# Reading the interface between a minibinder and a Panacea domain

We start with a 67-residue minibinder that lays two helices against its target, the antitoxin SocA-like Panacea domain-containing protein from Methanobrevibacter.

Here is the target: MDFNKEKFKMVLQYIIYKCGIKNTVGRTVLHKLLYFSDFNYFELYNKSLTNECYRKLARGPVPVHFESVVEELIDEKKISLKNRRLPCGKLMNRYFSLEKPEIDLKEDELAVIDEVIKDLSHMNGKMIGEYSLKDMPVKQAHDNGSIDYNLVFSRSLQYSKRTDD

And here is the starting design: RRRRRRGGDDDDDREEKRELLIYLMMQLVQLLKEIREENGDGDMSEDDRELVQLLQQRIQIRADELQ

In silico complex, binder last:
Amino acid sequence: MDFNKEKFKMVLQYIIYKCGIKNTVGRTVLHKLLYFSDFNYFELYNKSLTNECYRKLARGPVPVHFESVVEELIDEKKISLKNRRLPCGKLMNRYFSLEKPEIDLKEDELAVIDEVIKDLSHMNGKMIGEYSLKDMPVKQAHDNGSIDYNLVFSRSLQYSKRTDD
Amino acid sequence: RRRRRRGGDDDDDREEKRELLIYLMMQLVQLLKEIREENGDGDMSEDDRELVQLLQQRIQIRADELQ
């Protein structure tokens, strides 16, 4: 199973387009929206959306190709990045979409991504990071290690997208 | 100026262009709000000025397509 860079670029651009304007949505929130999109899709359909590799860091899952893909999207003039100074003195990356993304995503893929955005994009980076750390695949991963997609099938009821009969 | 309705595909294409224009305007409004919150009445940075200009250029292109 190989990382699908073009699909990942499209999904990232779509998420920025749909919710990047929200003042909660910076780099940490985007990381987690991507994680949940990939892992929820895998749980529901037992196949890969992007096949991205996610590592467990202190604030939860991080997609390993995020920065290179952001650089490509900026170079292609599809998005722009601004560093916003928060009142606490920290910097927050803000992502602005410069065009409507070309959507070559299937209806079931979009439905999963849209639900993730709806459910989680209101959380700030701290909130969504803490939420993600309790998800079974992240919980079971070693620190700084790869997160196993197959652990979505062991998710608690709070995180599982499959309906039990 | 006189407006002319096109066939169904042309109306959808024009509506899509209008939606993108509005979307870009919302991006610019939010960016300017954030710049003002960072700087108050002070001058924006050169990087911020370039980003504002980029969005303004994209907005102008979409506006010209709708004339």

The binder's first helix runs across a site made of strands and neighboring helix and loop residues. At one end, its E16 and L20 meet target K100. In the middle, its Y23, Q27, Q30 and L31 cover a patch that includes target Y17, I21 and F96. At the other end, its E34, E37 and E38 face a basic cluster, target K82, R84 and R94. The second helix brings D48 to that cluster, and L54, L55 and R58 to target L98.

All the structures we discuss are modeled, and the effects on binding are estimates that no experiment has tested. Each mutant is built on, and compared with, the best design so far, which we call the parent.

## The basic cluster and the neighboring F96

Let's begin with E37W. In the parent, this glutamate near the end of the first helix forms a salt bridge with target R84. With tryptophan there, predicted affinity decreases sharply.

The new ring rests against target L86 and P87, while binder E38 and D48 pick up salt bridges to R84. Farther along the helix, binder L24, Q27 and L31 lose contacts with target L98, S97 and K82, respectively. The added nonpolar contact seems poor compensation for removing a charge and disturbing the helix's fit.

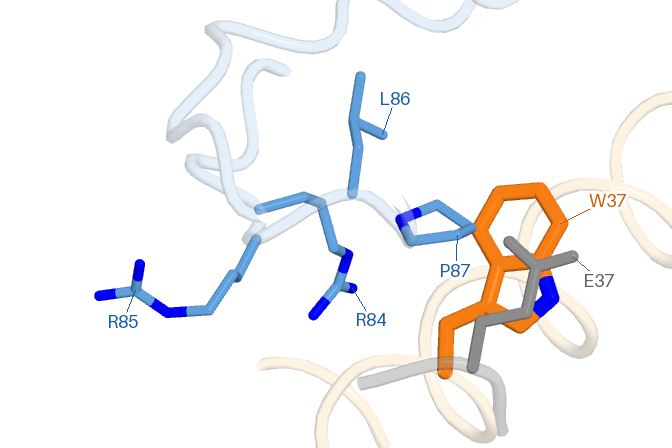
Binder mutation E37W is shown with the old side chain in gray, the new one in orange, and target R84, R85, L86 and P87 in blue. Only one of the repeated predictions is pictured each time, with dashes for its possible hydrogen bonds; only those that persist from model to model count as bonds in the text.

Now move toward the middle of that helix for L31I. The parent's leucine lies against target K82 and F96, and isoleucine is its isomer. This mutation is expected to hurt a great deal.

I31 still reaches F96 but no longer K82, and the salt bridges rearrange: binder E37 loses target R84, E38 loses K82, and E38 and D48 pair with R84. Isoleucine branches closer to the backbone, so the likely lesson is that shape matters here even when size and hydrophobicity are preserved.

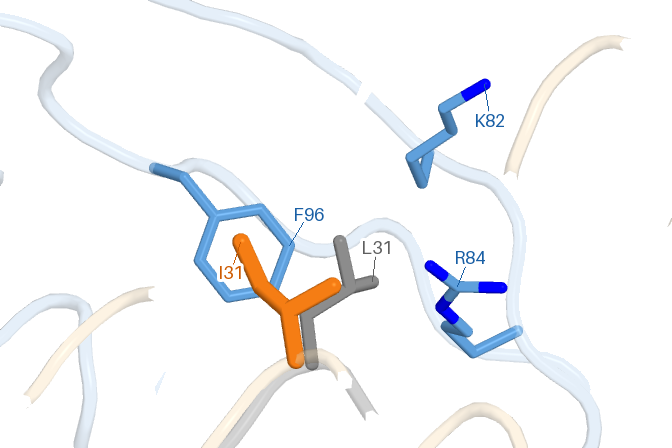
Binder mutation L31I appears with target K82, R84 and F96.

What about L31Y, which offers an aromatic ring where leucine touches target K82 and F96? Predicted affinity falls steeply. The mutant cannot be placed on the target with confidence, so we have no new contacts to interpret. One possibility is that tyrosine is too long and rigid for the space leucine occupies.

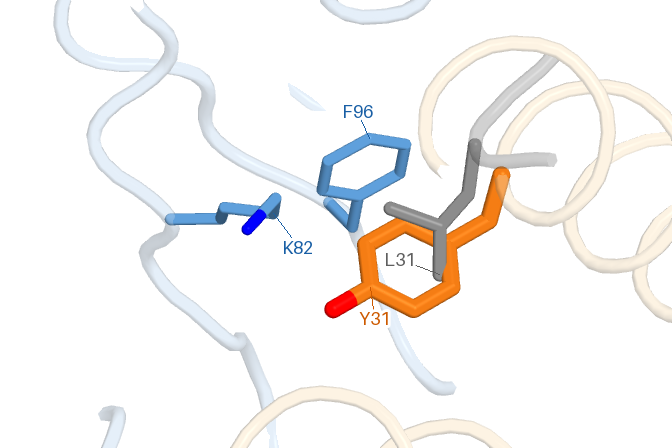
Target K82 and F96 are drawn beside binder mutation L31Y.

The next mutant combines L31E with N39G. It puts an acid in place of the leucine beside target K82 and F96, and removes a first-helix asparagine that only grazes target R85. Together, the mutations are expected to hurt badly.

No reliable bound arrangement emerges. Glutamate could in principle pair with lysine, but burying its charge beside phenylalanine may be costly, and glycine may loosen the helix. We cannot separate those effects.

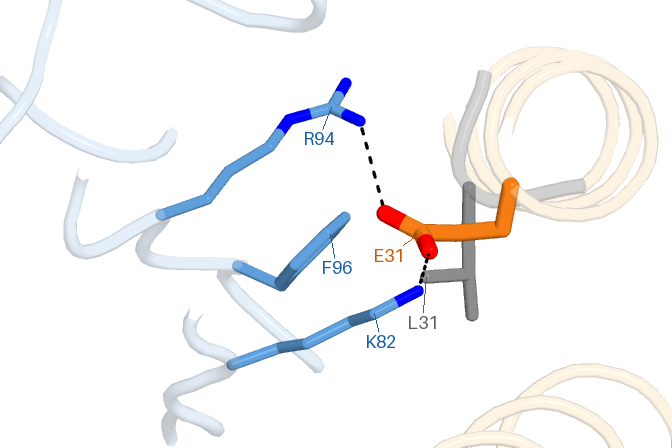
This view shows binder mutation L31E with target K82, R94 and F96.

## Along the target's strands and out to L98

Over on the second helix, we try L54Y. The original leucine makes a nonpolar contact with L98, in a target loop. The result is a large decrease in predicted affinity, and the binder's position becomes uncertain. Perhaps the close fit between leucines cannot accommodate a larger ring with a polar tip.

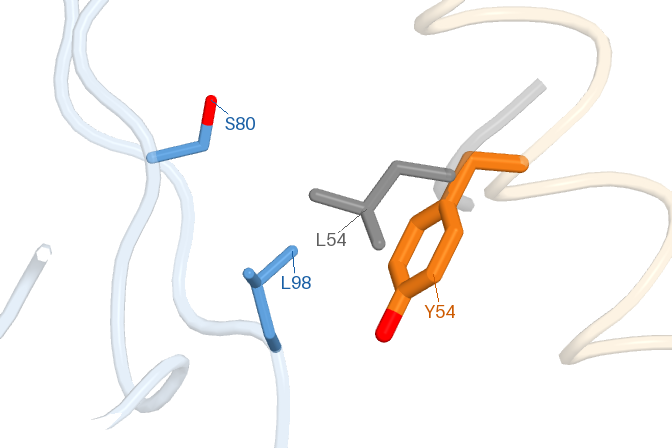
Binder mutation L54Y is shown near target S80 and L98.

Back on the first helix, E34M replaces a glutamate that lies along target R84 and R94 and forms salt bridges with them. This change is expected to hurt.

Methionine keeps touching those arginines and also reaches target K82 and F96. Being neutral, though, it cannot form salt bridges. Charge pairing appears to be worth more here than the broader packing.

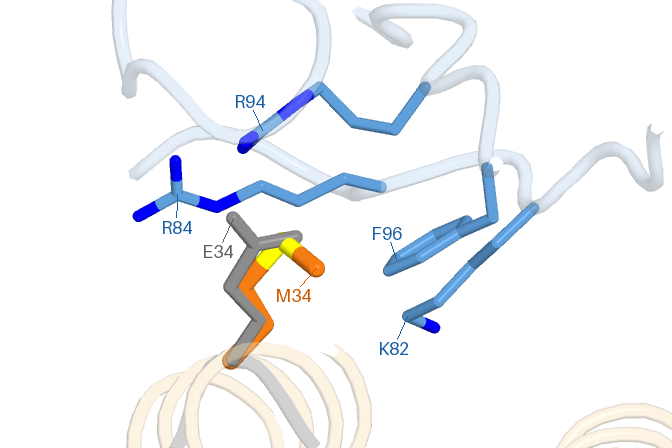
Target K82, R84, R94 and F96 accompany binder mutation E34M.

Consider L51D, on the second helix. The parent's leucine makes only glancing contact with target S80, K82 and F96. With aspartate, predicted affinity drops a long way.

There is no dependable model of how this mutant sits. A plausible reading is that leucine helps support the binder's helices or shelter target F96, jobs that a short, charged side chain would do poorly. Light contact with the target need not mean that a position is free to vary.

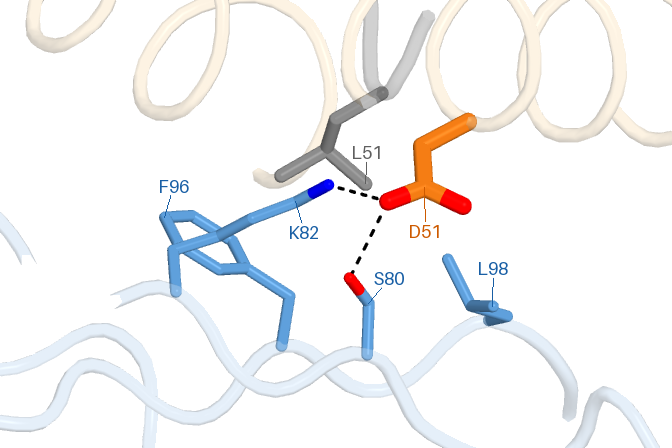
Here is binder mutation L51D with target S80, K82, F96 and L98.

## The surface around Y17 and K100

Still working from the starting design, we pair L20M with D43E. L20, on the first helix, rests against target K100, while D43 sits in the binder's connecting loop without a lasting target contact. Predicted affinity decreases.

M20 touches target E99 as well as K100, and E43 remains unengaged. Those contacts don't explain the loss, which could come from either mutation.

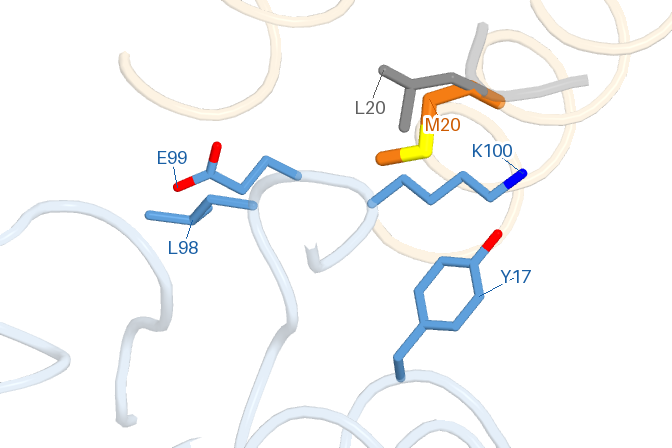
Binder mutation L20M appears alongside target Y17, L98, E99 and K100.

Next come Y23M and Q27F together, a turn apart on the first helix. Y23 lies against target Y17 and S97 and hydrogen-bonds to the Y17 backbone. Q27 touches target I21 and F96 and hydrogen-bonds to the S97 backbone. The combination is expected to hurt.

M23 retains only the packing with Y17, F27 spreads over target G20, I21, F96 and S97, and binder E38 loses its packing with target R84. Neither new side chain replaces the backbone hydrogen bonds. That suggests this patch values polar partners, although we cannot assign the loss to one position.

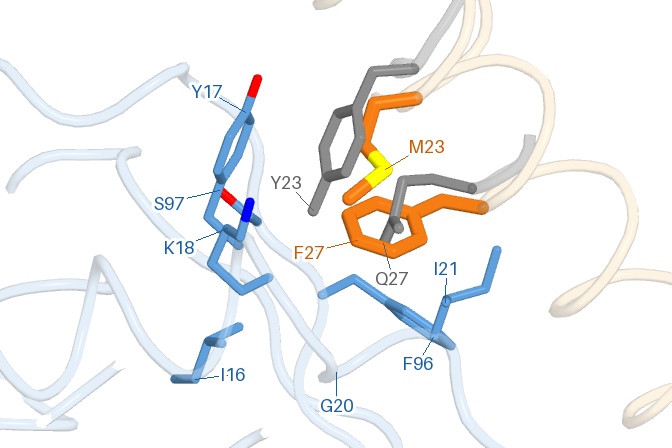
Binder mutations Y23M and Q27F are shown among target residues including Y17, G20, I21, F96 and S97.

Now take Y23W alone, exchanging one aromatic side chain for another where tyrosine meets target Y17 and S97. Predicted affinity decreases greatly, and the modeled complex is too uncertain to read. The bulkier indole may fit poorly, and it cannot put a hydrogen-bonding group just where tyrosine puts its hydroxyl.

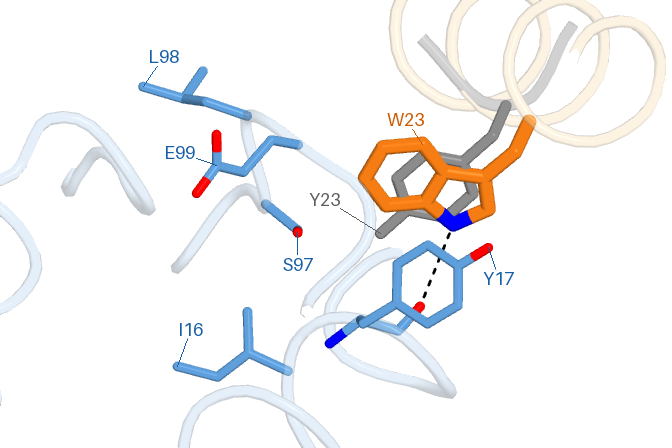
Target I16, Y17, S97, L98 and E99 are drawn with binder mutation Y23W.

Our next mutant carries G8N and L20F. G8, early in the first helix, has no persistent contact with the target, and L20 leans on target K100. This pair is expected to help.

F20 reaches target Y17 and E99 while keeping K100, and N8 makes no steady contact. Binder Y23 gains a hydrogen bond to target S97, Q27 settles against S97, and L51 meets F96, although binder L24 and L55 lose touch with target L98. The flat ring may usefully bridge the target's helix and loop, while replacing glycine may steady the binder's helix. Neither mutation is tested alone, and both go forward in the new parent.

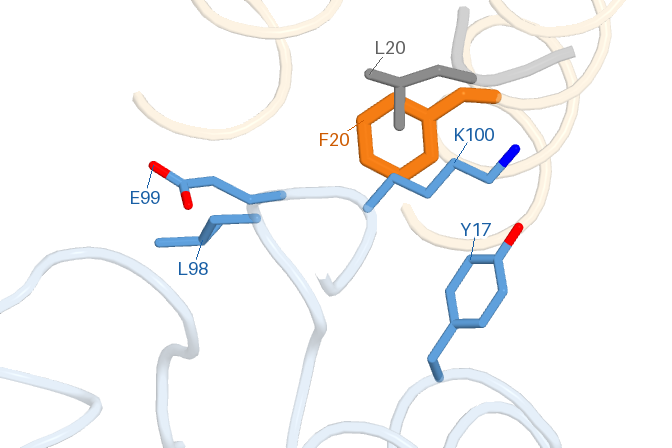
This close-up shows binder mutation L20F with target Y17, L98, E99 and K100.

## The loop between the binding helices

S45P changes a serine in the binder's connecting loop that has no regular partner on the target. Predicted affinity increases, and the mutation joins G8N and L20F in the parent.

Proline has no regular partner either, but contacts shift elsewhere. Binder E16 now nestles against target K100, and F20 adds target L98. Binder Y23 trades its earlier hydrogen bonds for one to the target's S97 backbone, which Q27 releases. Because proline restricts backbone motion, it may favor a loop shape that presents the helices well, an indirect effect that the contacts cannot establish.

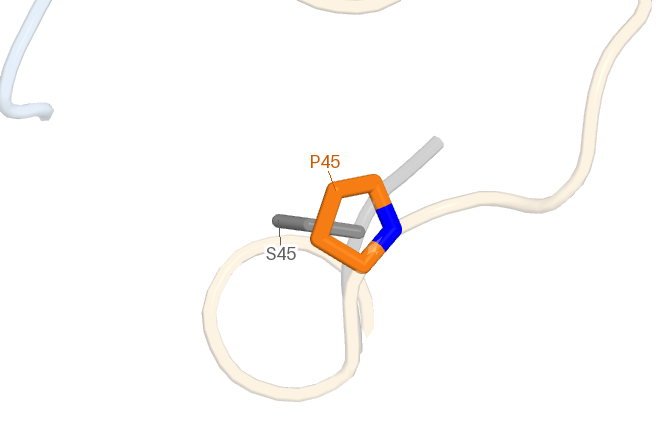
Binder mutation S45P is shown with no target residue near enough to draw.

## The first helix, from target Y17 to R94

On this parent, we combine Y23L with E34M. Y23 touches target Y17 and S97 and bonds to the S97 backbone. E34 lies against target K82, R84 and R94, with salt bridges to the arginines. Predicted affinity is essentially unchanged, so we keep the parent.

L23 contacts target Y17 and I21, and M34 adds F96 while giving up the salt bridges. Binder Q27 switches its hydrogen bonding from target G20 and R94 back to the S97 backbone. New packing may offset the lost polar interactions.

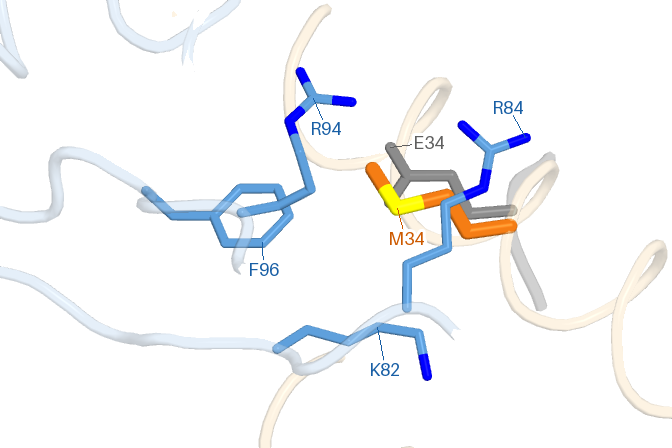
Binder mutation E34M is pictured with target K82, R84, R94 and F96.

What does E34M do by itself on the same parent, where the glutamate pairs with target R84 and R94? It is expected to hurt, as it is in the starting design.

Methionine again touches target K82, R84, R94 and F96, and the missing salt bridges are the likely cost. Comparison with the previous mutant suggests that Y23L compensates when M34 is present.

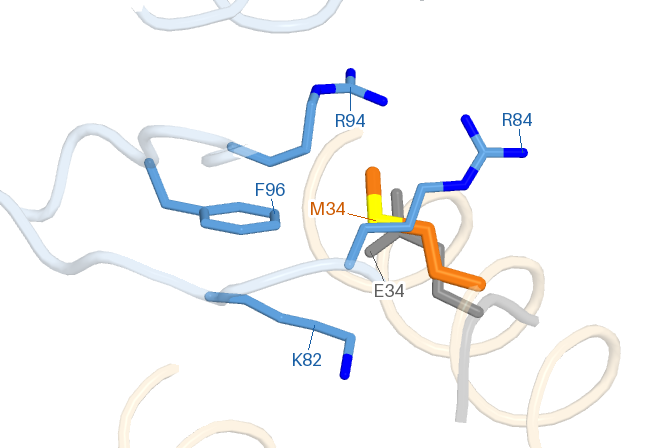
Target K82, R84, R94 and F96 are shown around binder mutation E34M.

One turn away, Q30M replaces a glutamine that rests against target I21 and R94. Here predicted affinity goes down.

Methionine keeps those neighbors and adds target F96. Meanwhile, binder Y23 shifts its hydrogen bond to the target's Y17 backbone, and Q27 leaves G20 and R94 for S97. That Q27 shift also occurs in the Y23L and E34M mutant without a net penalty, so it is an incomplete explanation. A polar amide may simply suit the edge of the basic cluster better.

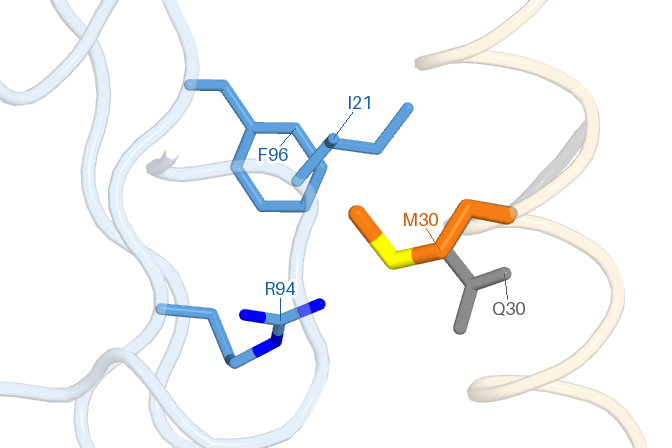
Binder mutation Q30M appears beside target I21, R94 and F96.

Now we pair R1S with Y23L. R1, at the binder's tip, has no sustained target contact, while Y23 sits against target Y17 and S97 and bonds to the S97 backbone. These mutations are expected to hurt, and the parent stays.

S1 is unengaged too, and L23 again touches target Y17 and I21. Losing tyrosine's hydrogen bond may matter, but R1S could also contribute. Since leucine appears useful alongside M34, its effect may depend on the rest of the interface.

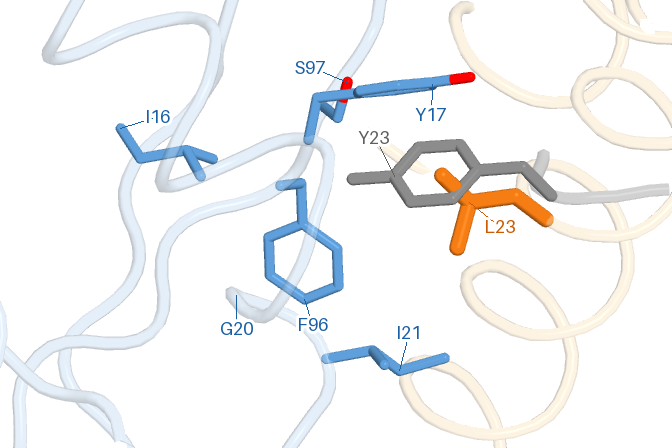
Binder mutation Y23L is drawn with target I16, Y17, G20, I21, F96 and S97.

## The whole interface

The best design carries G8N, L20F and S45P. Its predicted affinity is much higher than that of the starting design, and its interface is modeled with confidence.

Here is its sequence: RRRRRRGNDDDDDREEKREFLIYLMMQLVQLLKEIREENGDGDMPEDDRELVQLLQQRIQIRADELQ

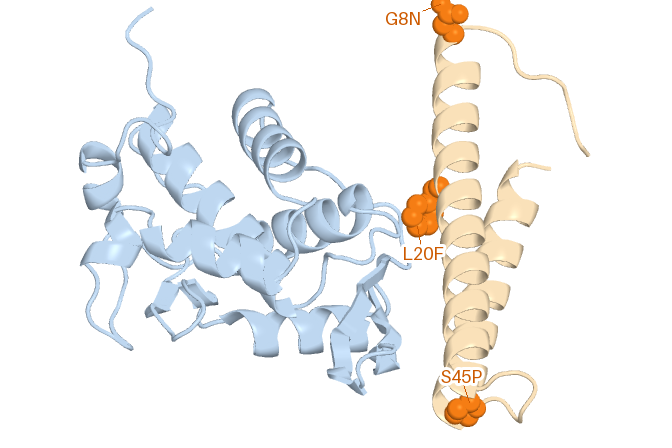
The final complex shows the target in pale blue and the binder in pale orange, with side chains that differ from the start as orange spheres.

So what does this target want? At one end, the predictions favor acids facing its basic cluster: binder E34 against target R84 and R94, and binder E38 and D48 against K82. In the middle, they favor leucines at binder positions 31, 51 and 54, which together with L55 cover target K82, F96 and L98. Beside these, they favor side chains that combine packing with polarity, namely binder Y23, Q27 and Q30. Binder R58, never varied, adds hydrogen bonds to the target backbone at K77 and L98.

At the other end, the favored design has an aromatic F20, introduced together with N8, spanning target Y17 and the L98 to K100 loop. Away from the target, the predictions favor proline at binder position 45.

They argue against tyrosine at binder positions 31 and 54, tryptophan at 23 and 37, isoleucine at 31, and acids in place of the central leucines, most clearly at 51. They also generally discourage trading a polar partner for extra hydrophobic contact: on this surface, a side chain can touch more of the target and still lower predicted affinity.